A tryptophan near the C-terminus marks one end of a largely helical, hydrophobic site on this BTB domain-containing protein from the grass family, Poaceae. The binder is a 74-residue minibinder. All structures here are computed, as is every verdict on binding; nothing is measured.

Target: MKQKDALRIEIDDMEPAVFEALLHFVYTDSLPDDADNNVAMQHLLVAADRYGLDRLRLLCEAKLCHDIDVPTMDTTLALAEQHHCPHLRGACIGFIASRDVLGAVMETDGFKHLITSCPAIMKEILDKVAAVWSNK

Starting binder: QTSVDELLLEIIRLYEDGEDSKEALAAALSLAFSIALSAFDNDDDDGDDGDRSKILRQLSKIVSEALEAYERRQ

Computed backbone of the complex, before any changes:
Amino acid sequence: MKQKDALRIEIDDMEPAVFEALLHFVYTDSLPDDADNNVAMQHLLVAADRYGLDRLRLLCEAKLCHDIDVPTMDTTLALAEQHHCPHLRGACIGFIASRDVLGAVMETDGFKHLITSCPAIMKEILDKVAAVWSNK
Amino acid sequence: QTSVDELLLEIIRLYEDGEDSKEALAAALSLAFSIALSAFDNDDDDGDDGDRSKILRQLSKIVSEALEAYERRQ
Repeated sequence: MKQKDALRIEIDDMEPAVFEALLHFVYTDSLPDDADNNVAMQHLLVAADRYGLDRLRLLCEAKLCHDIDVPTMDTTLALAEQHHCPHLRGACIGFIASRDVLGAVMETDGFKHLITSCPAIMKEILDKVAAVWSNK
Repeated sequence: QTSVDELLLEIIRLYEDGEDSKEALAAALSLAFSIALSAFDNDDDDGDDGDRSKILRQLSKIVSEALEAYERRQ
């Protein structure tokens, strides 16, 4: 029996900023101009998926793909797996496997947690490292 | 070659110590990432690009076999 509970990220209530962004989308079909907080965007992605707002989900995925960073990449990768976002998942894997990033990422608690909770994904990252760094 | 052989021996030892070793797989993955990062931190002036590629392919294969063995024991 396989378990995925170690990868699950709970977002229990909607922060006012996330709720405001949701309302902004409902009335304007767009993200707010100042939506540059990855944690807020992660929460909005979960809300968009929960309420079946497919265009909002795609906007959130695109924004997160563009702005992947070391402090939040573990949560973004976990959400991409949990919510079946293959483009975002691949972007996270490519970001982590990049030569300028891997060393910093390996020092994070998020990376250490992923090693134990999601070894298959971590193997994919290792394969990406082998493919990209070998083919210069 | 020696570093890859050491990884393989360590993986074998970890599997022989227990029935199911999530910690052993995590250790093998951590070691493989460290070896991969170290291979690219080395000065390429002395190195053969073929050797670096061979090391990375061997690492990927060994970790893949360890992961498959771990998943079969679940």

The binder meets the site with helices 2 and 3. Each mutant is compared with the reference, the best design up to that point, beginning with the starting binder.

## Mutant 1: leucine 29

With L29->W, the modelled interface deteriorates sharply. The binder's L29, on helix 2, rests against the target's I115, P119 and M122. The mutant has no reliable pose, so its contacts are unknown, but the indole may be too large for this space.

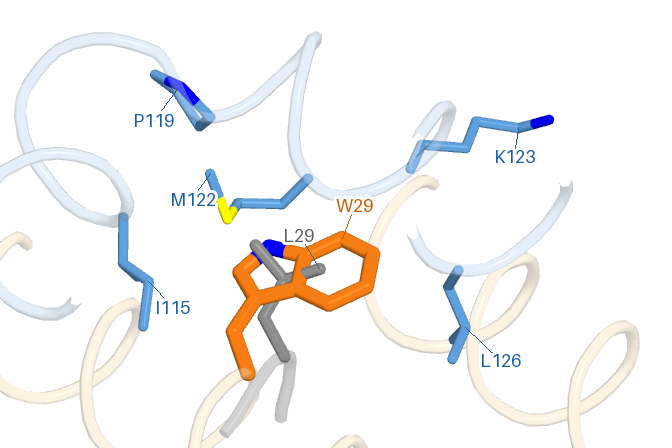
L29->W near target I115, P119 and M122, with the old side chain gray, the new one orange and target residues blue. Each close-up shows one of several predicted models, with close polar atoms joined by dashes; only those that persist from model to model count as bonds in the text.

## Mutant 2: leucine 67

L67->K has a strongly negative predicted effect. This helix 3 leucine covers the target's P119, A120 and K123, and no dependable complex emerges without it. Lysine plausibly sacrifices nonpolar contact while bringing a like charge close to K123.

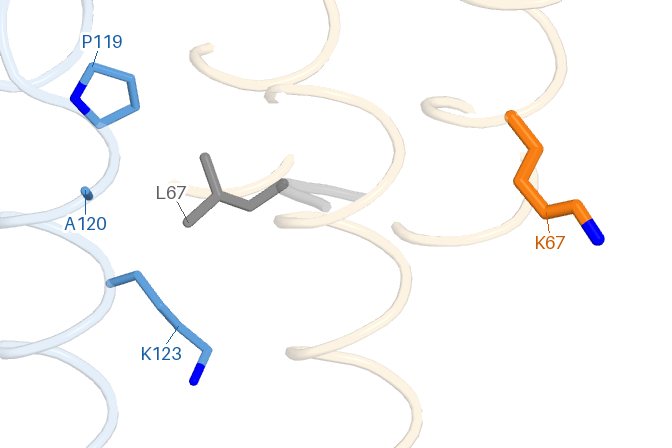
L67->K overlaid on the reference pose, with target P119, A120 and K123.

## Mutant 3: leucine 29

L29->N is expected to reduce affinity greatly, and leaves the binder's placement uncertain. Asparagine is near leucine in size, but the nonpolar side chains of target I115, P119 and M122 offer its amide no hydrogen-bond partner.

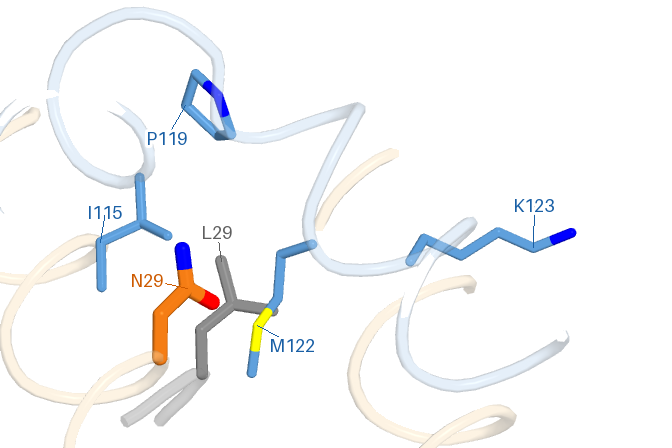
L29->N beside target I115, P119 and M122.

## Mutant 4: phenylalanine 33

F33->N makes the modelled interface far worse, with no trustworthy pose. From helix 2, F33 reaches into a pocket formed by the target's L102, M106, F111, I115, M122, I125 and L126. A short amide would probably underfill it and lose hydration without compensation.

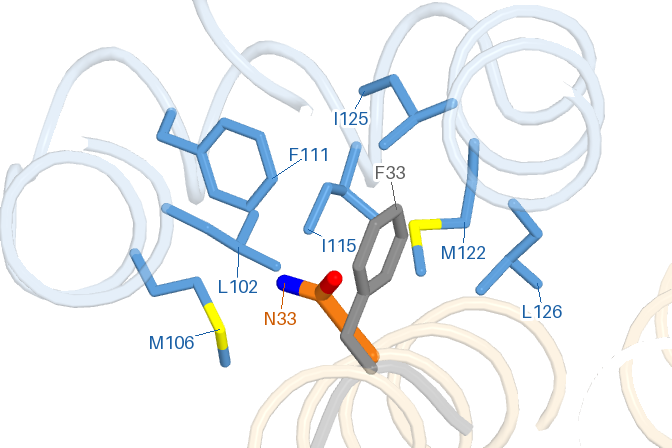
F33->N among target L102, M106, F111, M122 and L126.

## Mutant 5: leucine 37

L37->F leaves predicted affinity about the same and is not kept. Like the leucine, the new ring on helix 2 touches target L102, G103 and M106, and it also reaches W133. There seems to be room for a larger hydrophobe, but little reward.

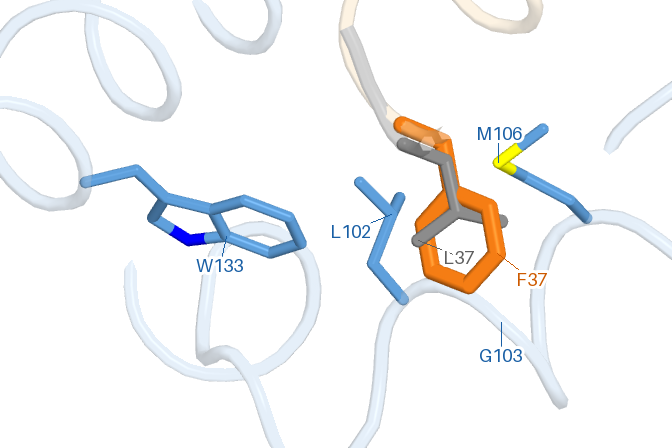
L37->F with target L102, G103, M106 and W133.

## Mutant 6: phenylalanine 33

For F33->Y, the predicted effect is severely negative. Only a hydroxyl is added, yet the complex can no longer be modelled reliably. The pocket around target M106, F111 and M122 may lack both the space and a polar partner for it.

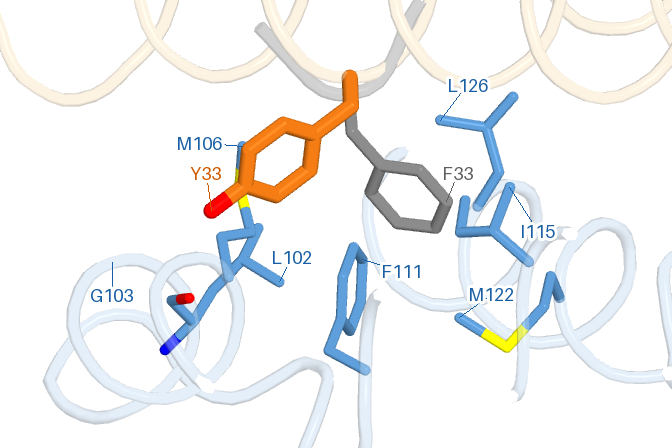
F33->Y superimposed on the reference pose, near target M106, F111 and M122.

## Mutant 7: alanine 32

A32->Q is expected to weaken binding drastically. The alanine's methyl, on helix 2, lies against target L126. The mutant's pose is unresolved, but a long polar side chain likely fits poorly where the helices approach so closely.

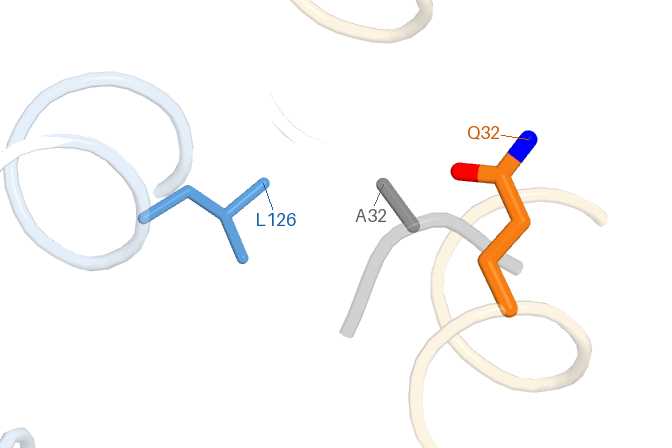
A32->Q next to target L126.

## Mutant 8: serine 64

The modelled interface deteriorates badly under S64->W, and no credible pose remains. This helix 3 serine only grazes target K123, so lost contact hardly explains the result. Crowding by the indole is one possibility.

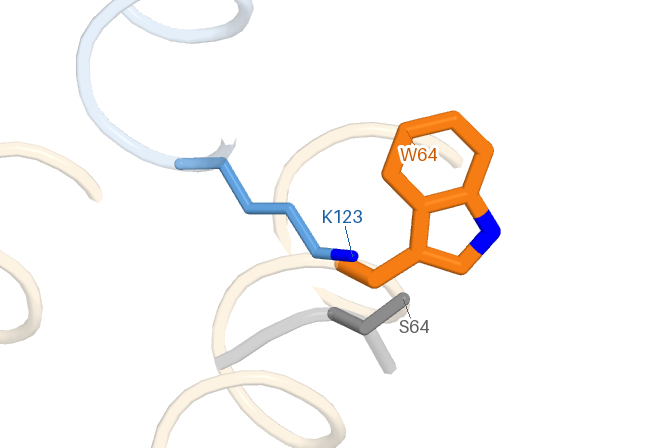
S64->W next to target K123.

## Mutant 9: alanine 26

A26->L is expected to reduce affinity. On helix 2, the alanine's faint contact with target I115 and T116 becomes full packing, and the binder's F40 gains target V132. These gains do not explain the decline, and show that added contact need not improve a prediction.

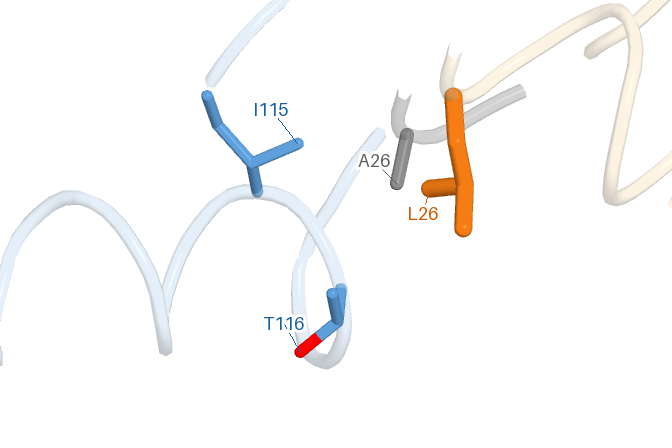
A26->L with target I115 and T116.

## Mutant 10: leucine 29

L29->A brings a steep fall in predicted affinity and an undetermined pose. A methyl presumably cannot span target I115, P119 and M122. Together with the tryptophan and asparagine results, this suggests that both size and nonpolar character matter here.

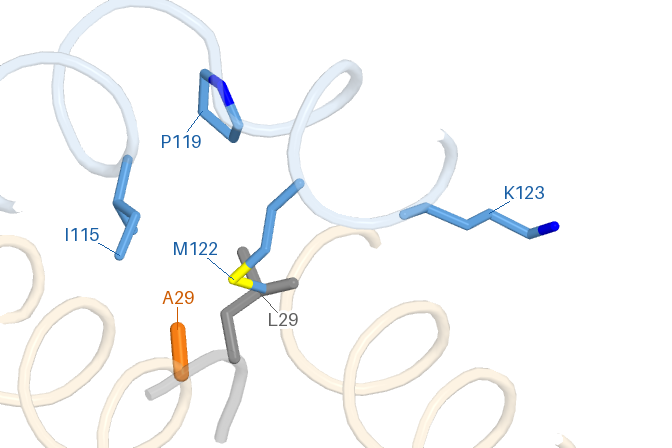
L29->A facing target I115, P119 and M122.

## Mutant 11: phenylalanine 33

With F33->G, the predicted effect is heavily negative and the binder finds no convincing position. Glycine would empty the target pocket around F111 and M122, and may also loosen helix 2. None of the replacements tried reproduces phenylalanine's large, wholly nonpolar shape.

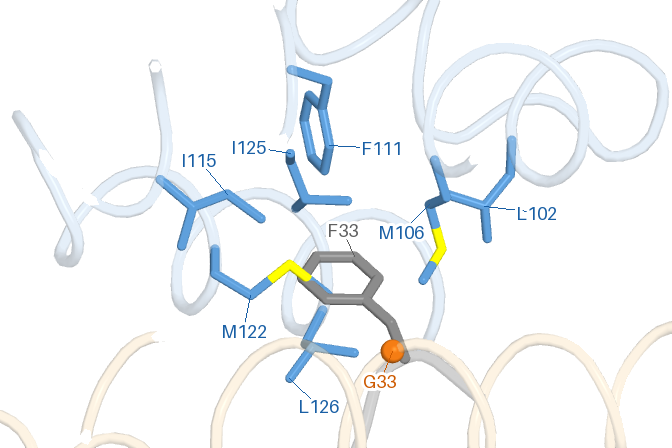
F33->G amid target L102, M106, F111, M122 and L126.

## Mutant 12: lysine 22

K22->S is essentially neutral in the prediction, so the reference stays. The helix 2 lysine brushes target T116, while serine makes no lasting contact. The position appears peripheral.

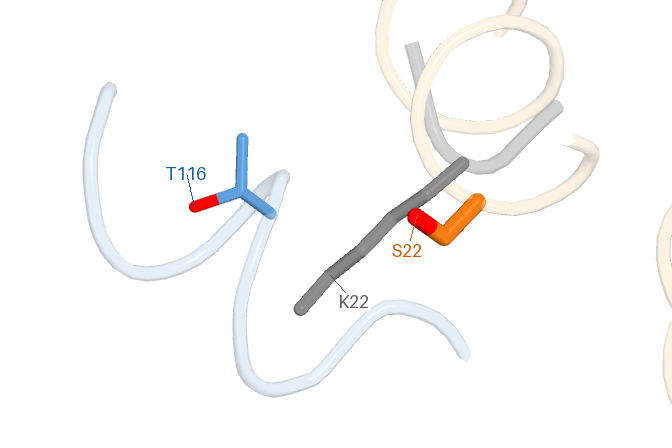
K22->S near target T116.

## Mutant 13: serine 60

With S60->Q, the modelled interface improves. On helix 3, glutamine keeps the serine's hydrogen bond to target D127 and adds packing against A130, although the binder's A32 loses contact with L126. The longer side chain may suit the gap between the helices better. This mutant becomes the reference.

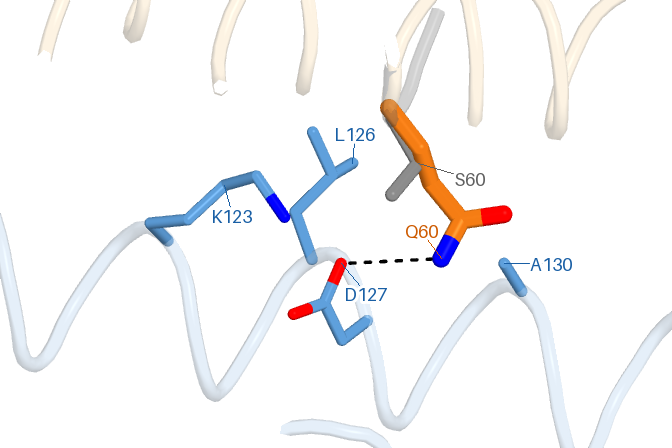
S60->Q with target L126, D127 and A130.

## Mutant 14: glutamine 60

Q60->K has a negative predicted effect, and Q60 is retained. Lysine forms a salt bridge with target D127 but gives up A130, and the pose shifts. The binder's A32, F33 and L37 gain contacts, while A26 leaves target T116 and V63 leaves L126. Charge pairing seemingly does not repay the altered fit, and nearby target K123 may also disfavor a cation.

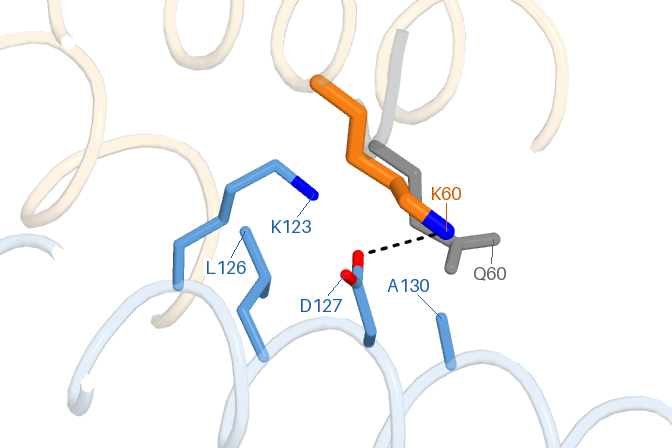
Q60->K with target K123, D127 and A130.

## Mutant 15: serine 34

Predicted binding holds roughly steady with S34->A, which is not adopted. Either residue at this helix 2 position only skims target M106. Changes elsewhere may cancel: the binder's A32, L37 and A39 gain packing, while A26, Q60 and V63 lose some.

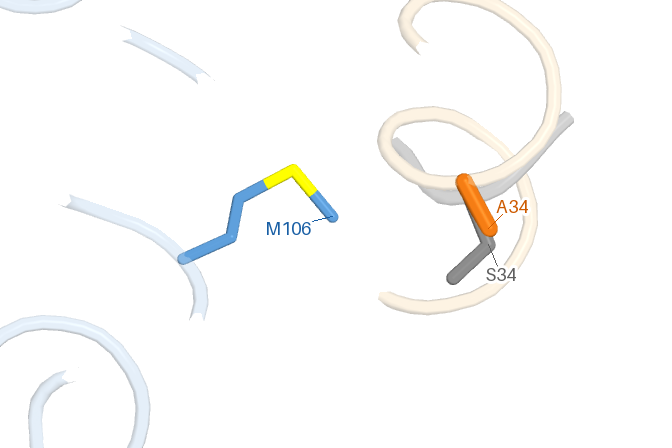
S34->A beside target M106.

## Mutant 16: leucine 56

L56->F is expected to enhance affinity. In the reference, this helix 3 leucine contacts target A130, whereas phenylalanine spans L126, A130 and W133. The binder's A32 regains L126 and F33 gains I115 and V129, while A26, Q60 and V63 shed contacts. The broader ring probably covers this hydrophobic stretch more completely. The mutant, which also carries Q60, is the new reference.

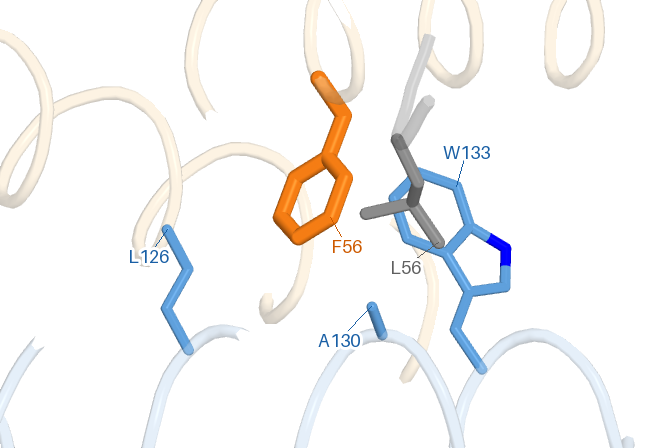
L56->F with target L126, A130 and W133, the previous binder overlaid on the new pose.

## Mutant 17: aspartate 49

D49->E makes no appreciable difference to predicted affinity and is left out. The helix 3 aspartate is only marginally in contact with target W133, while the longer glutamate forms a hydrogen bond to it. Competition with water may leave that bond worth little.

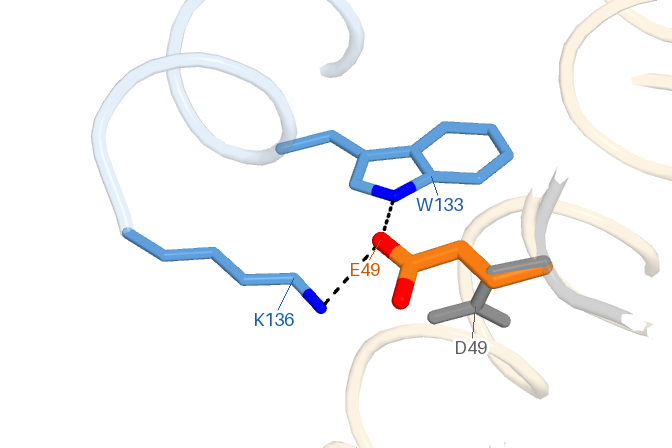
D49->E near target W133 and K136.

## The resulting design

The best design carries S60->Q + L56->F. Its interface is confidently modelled, and its predicted binding is far better than that of the starting binder.

Final binder: QTSVDELLLEIIRLYEDGEDSKEALAAALSLAFSIALSAFDNDDDDGDDGDRSKIFRQLQKIVSEALEAYERRQ

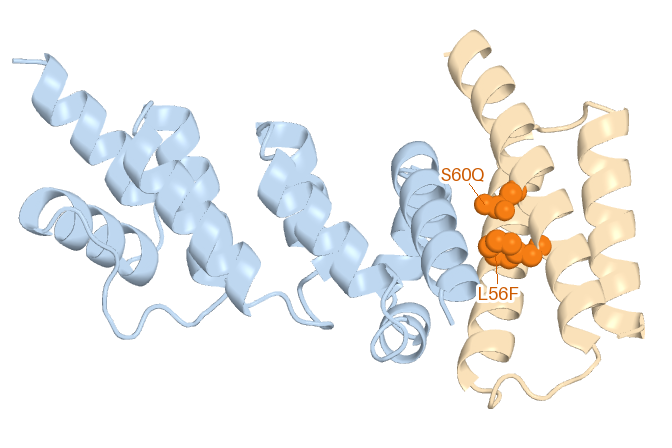
The final complex, with the target pale blue, the binder pale orange and the substituted side chains as orange spheres.

## What the target wants

The predictions favor a closely fitted hydrophobic core. On binder helix 2, that means phenylalanine at 33 in the pocket around target F111 and M122, leucine at 29 against I115, P119 and M122, and a small residue at 32 facing L126. Position 37 accepts leucine or phenylalanine. The binder's I35, A36, A39 and F40 also meet target W133, though none was varied.

On binder helix 3, they favor leucine at 67 over target P119 and A120, phenylalanine at 56 across L126, A130 and W133, and neutral glutamine at 60 bonding to D127.

They disfavor polar groups at binder positions 29, 32 and 33, even a single hydroxyl at 33, as well as shrinking 29 or 33. The same goes for added bulk at 26, 29 or 64 and lysine at 60 or 67. The substitutions tried at the marginal positions 22, 34 and 49 change little, and a new salt bridge or hydrogen bond does not by itself ensure better predicted binding.